The target is an ASCH domain-containing protein from Heyndrickxia ginsengihumi.

Target sequence: MKVISIRQPWVTLIALGEKEYETRSWQVKYRGILGIHASKNIDHKAFRDNAVSTILAKYGIKKAEELPTGVILAVCKLKACLKVEYQNDDHAILQTNHLITGKEFAFGDFSVGRYVWQLANVQQLPEMIEAKGKLGLWEYKES

Starting nanobody, numbered sequentially rather than by an antibody scheme: QVQLQESGGGLVQAGGSLRLSCAASGNISSNNRNGWYRQAPGKEREFVAAIFSGGSTTYADSVKGRFTISRDNAKNTVYLQMNSLKPEDTAVYYCASGILYYWGQGTQVTVSS

Modelled complex:
Amino acid sequence: MKVISIRQPWVTLIALGEKEYETRSWQVKYRGILGIHASKNIDHKAFRDNAVSTILAKYGIKKAEELPTGVILAVCKLKACLKVEYQNDDHAILQTNHLITGKEFAFGDFSVGRYVWQLANVQQLPEMIEAKGKLGLWEYKES
Amino acid sequence: QVQLQESGGGLVQAGGSLRLSCAASGNISSNNRNGWYRQAPGKEREFVAAIFSGGSTTYADSVKGRFTISRDNAKNTVYLQMNSLKPEDTAVYYCASGILYYWGQGTQVTVSS
Repeated sequence: MKVISIRQPWVTLIALGEKEYETRSWQVKYRGILGIHASKNIDHKAFRDNAVSTILAKYGIKKAEELPTGVILAVCKLKACLKVEYQNDDHAILQTNHLITGKEFAFGDFSVGRYVWQLANVQQLPEMIEAKGKLGLWEYKES
Repeated sequence: QVQLQESGGGLVQAGGSLRLSCAASGNISSNNRNGWYRQAPGKEREFVAAIFSGGSTTYADSVKGRFTISRDNAKNTVYLQMNSLKPEDTAVYYCASGILYYWGQGTQVTVSS
């Protein structure tokens, strides 16, 4: 299974359906089933972001230590990988004229030239799978 | 697949106590988080309490000090001990497993004045 590692709280926001677009400096040709792995590395500054903390509070999540790390916690479909062509203070436009605004714009780095991975059909795993994260798009061996 | 079943709801006078139980058909400890939510008529579902795989707990401010969440991994069951109940605690109580992926059917709690 192809897997990507994402830092908390962003990976939890994906699992909750609150974040549908993952931003990266690199593109990917792969499409299909994608495992979502919670990195052991935590984005601590993101927990102080007002939009992030407000949404997490709906779920009773206040602190980084309340969230899983070092696990595959969801599976989704990698639907598209789109280049950022324009950005201002409140929105971005991707290739194919796809518009990113509001909450999604606040949840990523949409600097021109970066890539947006559109995630679909996110499903939390019934049981989280302990796994060491790797850089980039990596293979998890099921056995 | 995890299936959740709540029990222990009912009618109680203000100042009374109830203990809710949530029995799970799958291993609840592997999903990092188990929680209780409630929904009163005409209101949005709100967070009540959560317990995490490491044993830490968090509570809504409105129930802090009165409610206690606990988990028995051997019985695959999550509990909510509710003390000093108030009419404002009247709601359908739902248990949840994972990050809100699995939900129970709910159990009614009614607190009379």

All structures and outcomes here are computer predictions, not measurements.

What happens with N32D and L100H, when binder N32 hydrogen-bonds to the target's E66 backbone and touches P68 and M128, and binder L100 rests on target Y59? Predicted affinity decreases sharply, so the starting nanobody remains the current lead. No reliable pose emerges, perhaps because charged or polar groups suit these greasy surfaces poorly.

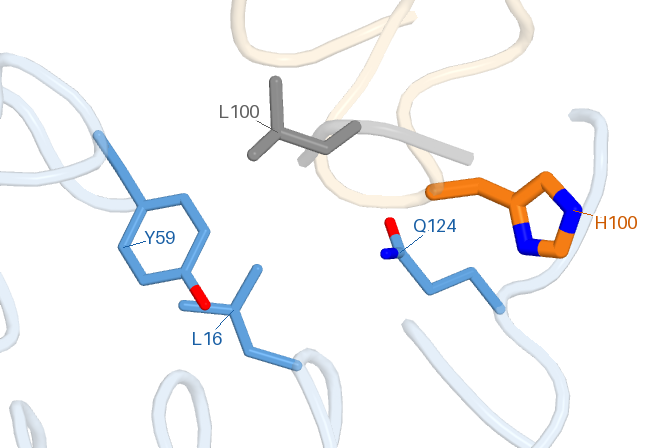
L100H is overlaid on the earlier pose, with the old side chain gray, the new one orange and target L16, Y59 and Q124 blue. The close-ups each come from a single predicted structure, whose polar contacts are dashed; only those that persist from model to model count as bonds in the text.

What about N32Y with R33Y, which replaces a CDR1 arginine bonded to the target's Y59 backbone? The modelled interface improves, and this design becomes the current lead. Y32 lies against P68 and M128 without the E66 bond, while Y33 keeps the bond to Y59. Elsewhere, binder Y37 loses its bond to Y59, but binder T58 gains one to the target's G60 backbone and F52 reaches target I61. An aromatic ring plausibly suits the proline and methionine, though the mutations share the credit.

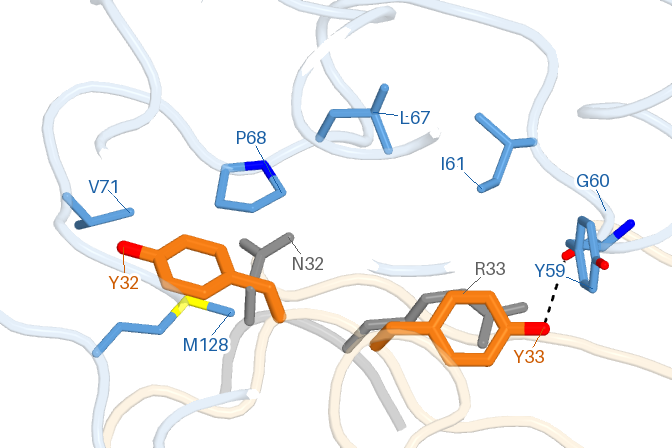
N32Y and R33Y appear with target Y59, P68 and M128.

Binder Y101, in CDR3, lies against target Q123 and Q124, so how does Y101E fare? It scores below the current lead. Glutamate touches only Q124, suggesting that the ring's broader surface is useful.

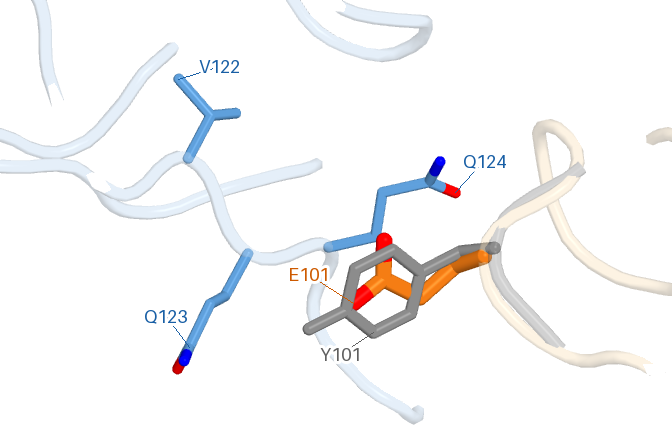
Y101E sits beside target V122, Q123 and Q124.

What does F52D do to a CDR2 position that contacts target I61 and E66? The design ranks far worse and cannot be placed with confidence. Aspartate probably gives up packing on I61 while bringing a negative charge toward E66.

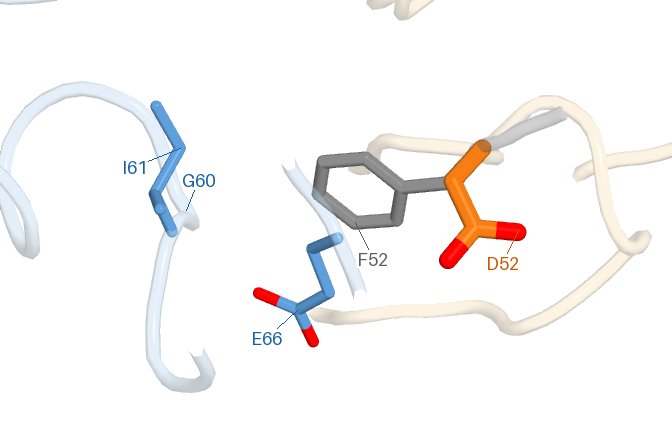
F52D is overlaid on the earlier pose near target G60, I61 and E66.

And F52Y, which adds a hydroxyl to that ring beside I61 and E66? It is inferior by the score. Y52 touches E66 but not I61, and binder T58 loses its G60 bond while Y37 regains its Y59 bond. The hydroxyl may force a small shift in how the binder sits.

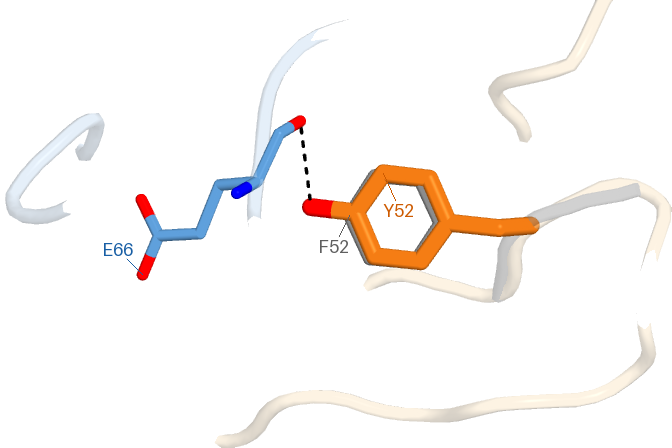
F52Y appears by target E66, with the old binder overlaid on the new pose.

How do S30L and Y102T fare, given that binder S30 grazes target P126, E127 and M128, while binder Y102 rests on P126 and bonds to the Q124 backbone? The modelled interface deteriorates greatly, leaving no dependable pose. Losing the ring against proline is a plausible cause, but S30L may contribute.

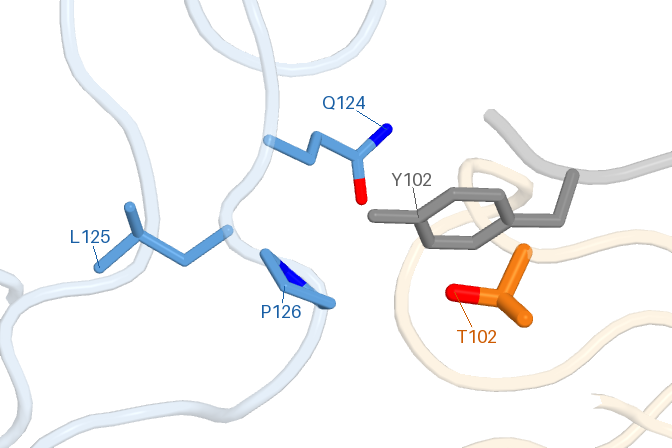
Y102T is shown with target Q124, L125 and P126.

What follows from Y33D, F52M and Y101L, replacing residues that respectively bond to target Y59, touch I61 and E66, and touch Q123 and Q124? Predicted affinity decreases steeply. The pose is uncertain, and removing three rings may simply strip away too much packing surface.

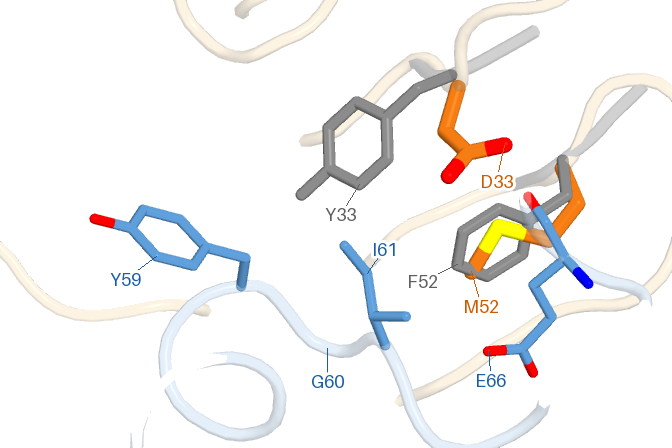
F52M and Y33D are overlaid on the earlier pose near target Y59, I61 and E66.

Binder I28 only brushes target P126, so what does I28L change? It scores about level with the current lead and is not kept. Leucine settles against P126, but binder K64 moves near the like-charged target K62, and the effects may cancel.

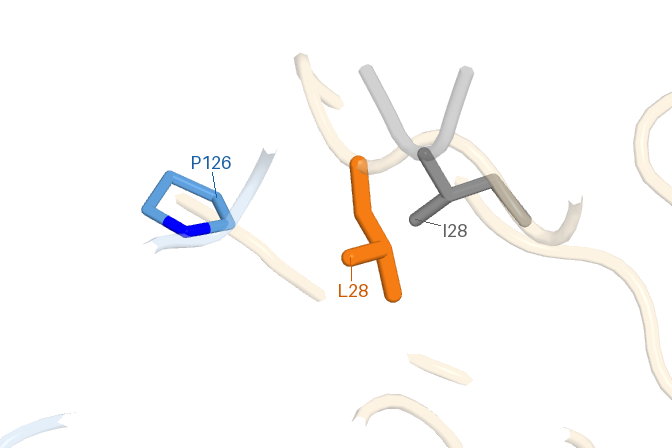
I28L appears next to target P126.

Binder T58 bonds to the target's G60 backbone, Y102 contacts target Q124 and P126, and I99 nestles among target L16, P68, Q124 and M128, its backbone bonded to Q124. What do T58Q, I99L and Y102L do together? The design scores far below the current lead, with no trustworthy pose. The Y102 ring is again missing, though any of the three could be responsible.

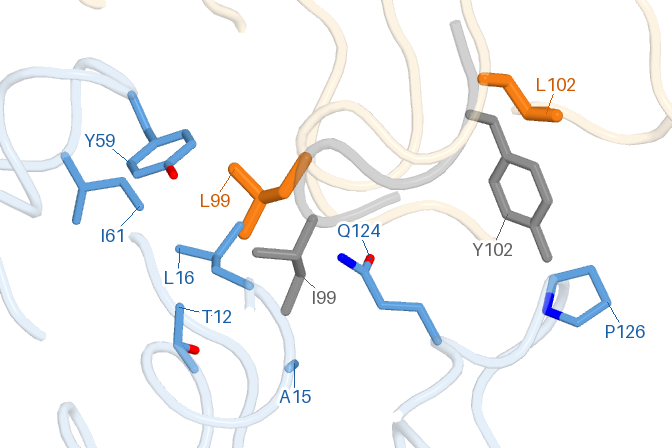
I99L and Y102L are shown with target L16, Q124 and P126.

What if Y101F removes just the hydroxyl from the tyrosine touching target Q123 and Q124? The design ranks worse. Phenylalanine touches the same residues, so the contacts do not explain the drop.

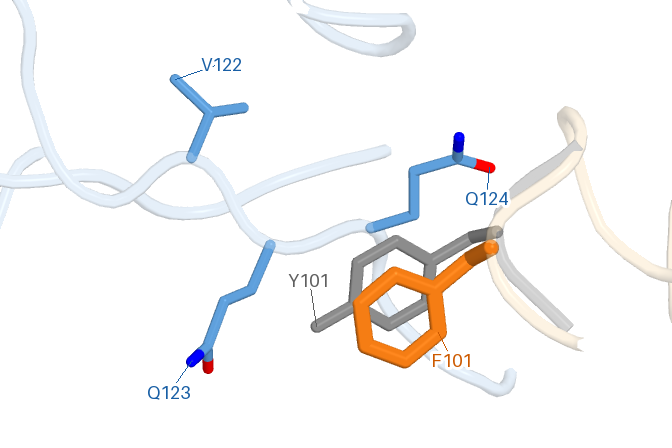
Y101F lies beside target V122, Q123 and Q124.

How about S53R, T58N and I99L, where binder S53 has no lasting contact, T58 bonds to target G60, and I99 packs among target L16, P68, Q124 and M128? Predicted affinity increases, and all three mutations enter the current lead. N58 keeps the G60 backbone bond, lies against G60 and K62, and adds a hydrogen bond to target E66. L99 packs less but retains its backbone bond to Q124, and binder G98 gains one too. R53 makes no steady contact. The richer contacts of N58 offer a possible explanation, although no design isolates them.

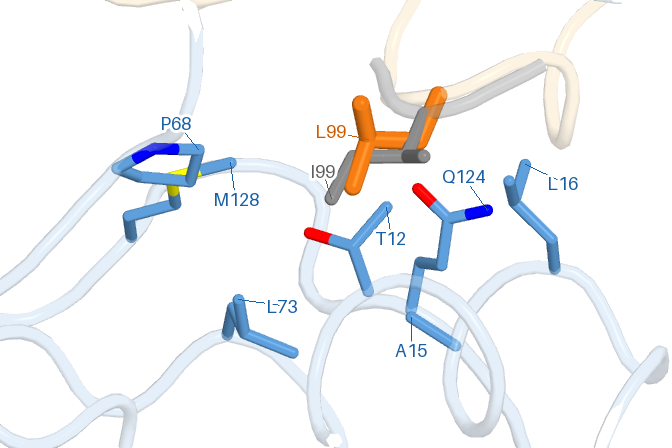
I99L appears among target L16, P68, Q124 and M128.

What comes of Y32N, Y33P and N58T, when binder Y32 covers target P68 and M128, Y33 holds Y59, and N58 engages G60, K62 and E66? The result is far inferior by the score and has no reliable pose. Two mutations restore starting residues, possibly undoing earlier gains, while proline cannot donate a hydrogen bond and may distort CDR1.

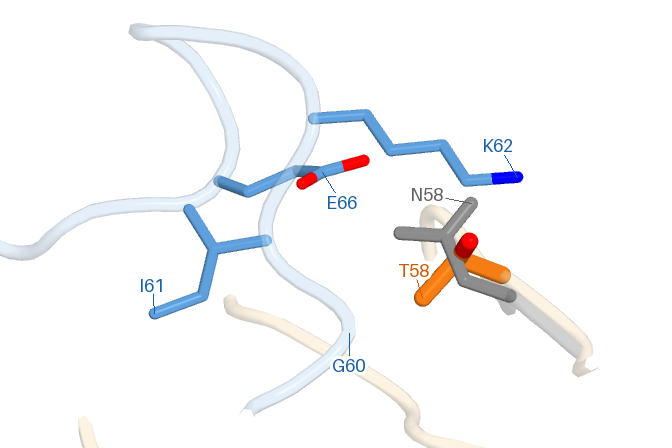
N58T is shown with target G60, K62 and E66.

With binder Y32 on target P68 and M128, G98 bonded through its backbone to Q124, and Y102 on P126, how do Y32V, G98L and Y102M fare? The modelled interface deteriorates markedly, and the binder's placement is uncertain. Two rings are lost, and leucine may crowd a spot suited to glycine.

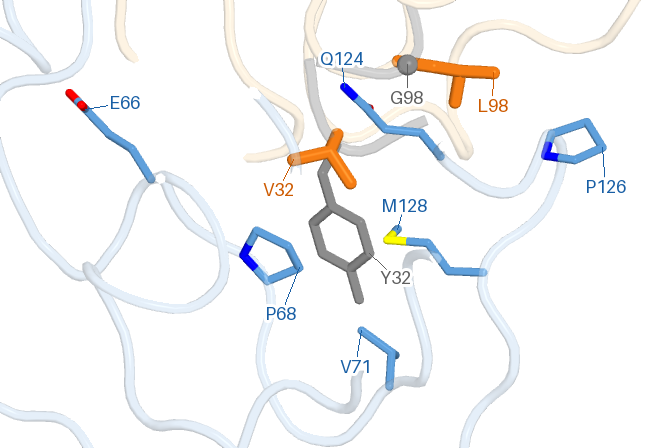
Y32V and G98L appear near target P68, Q124, P126 and M128.

What does N31M do at a CDR1 position with no steady target contact? The design is superior by the score and becomes the current lead. M31 has no lasting contact either, but binder Y101 now reaches target P126 and Y102 bonds to its backbone. Bonds from binder Y37 to target K58 and from G98 to Q124 disappear. The benefit is probably indirect, perhaps through loop shape.

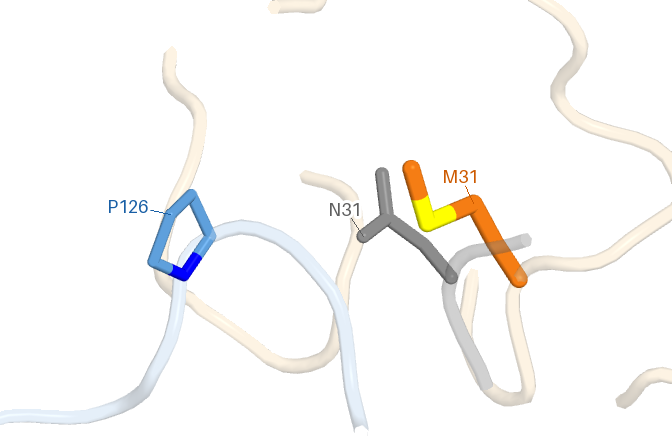
N31M is shown with target P126.

Binder S56 grazes target E66, L99 brushes T12, L16 and Q124, and L100 rests on L16 and Y59. What happens with S56Q, L99I and L100W? The design ranks far worse. Yet Q56 bonds to E66, I99 packs more widely, and W100 additionally reaches target I61. Meanwhile, binder Y33 loses its hold on Y59 and F52 leaves I61. The added bulk may displace contacts that matter more than those it creates.

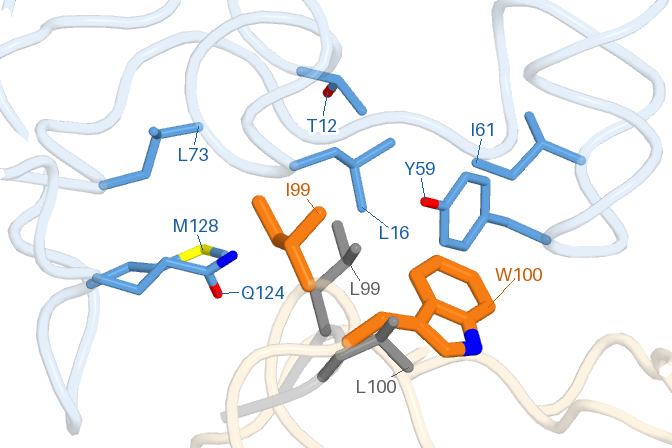
L99I and L100W appear among target L16, Y59, I61 and Q124.

How do F52V, S56L and Y101F fare, when binder F52 touches target I61 and E66, S56 skims E66, and Y101 spans Q124, L125 and P126? Predicted affinity decreases greatly. V52 keeps only E66, F101 keeps only Q124, and L56 meets target E65. Binder Y33 stops packing against Y59, although Y37 gains a bond to that residue's backbone. Thinner packing at several sites is the likely cost.

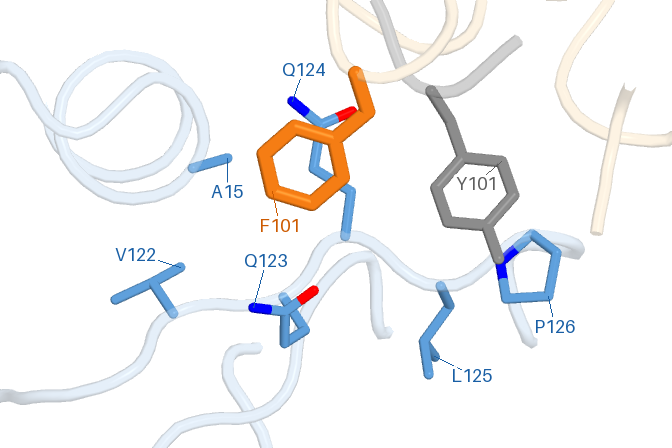
Y101F is shown with target Q124, L125 and P126.

The best design overall carries N31M, N32Y, R33Y, S53R, T58N and I99L. It scores far above the start, and its interface is predicted with confidence.

Final sequence: QVQLQESGGGLVQAGGSLRLSCAASGNISSMYYNGWYRQAPGKEREFVAAIFRGGSTNYADSVKGRFTISRDNAKNTVYLQMNSLKPEDTAVYYCASGLLYYWGQGTQVTVSS

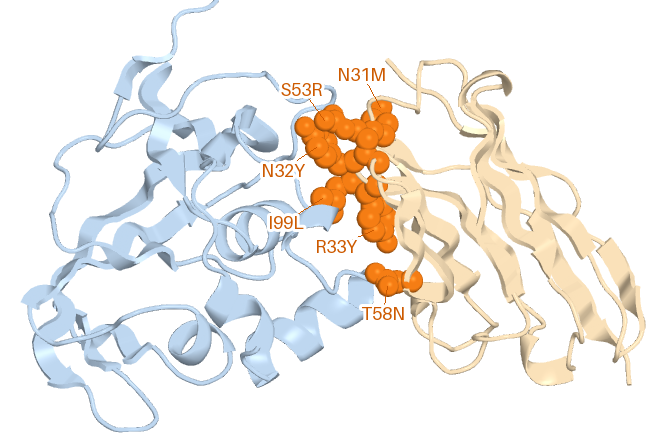
The final complex shows the target in pale blue and the binder in pale orange, with side chains that differ from the start as orange spheres.

Against this target, the predictions favor aromatic packing combined with hydrogen bonds to exposed backbone. In CDR1, that means Y32 on target P68 and M128, and Y33 on Y59. In CDR2, it means phenylalanine at 52 against target I61 and E66, and a compact polar residue such as N58 bonding to G60 and E66. Framework F47, never varied, covers target K58 through G60. In CDR3, leucine at 100 meets target L16 and Y59, while tyrosines at 101 and 102 cover Q124 through P126. Methionine at binder position 31 is favored despite having no steady contact.

The predictions disfavor aspartate or tyrosine at binder position 52, and glutamate or phenylalanine at 101. Designs with aspartate at 32 or 33, proline at 33, extra bulk at 98 or 100, or no ring at 102 also rank much worse, though those mutations appear only alongside others.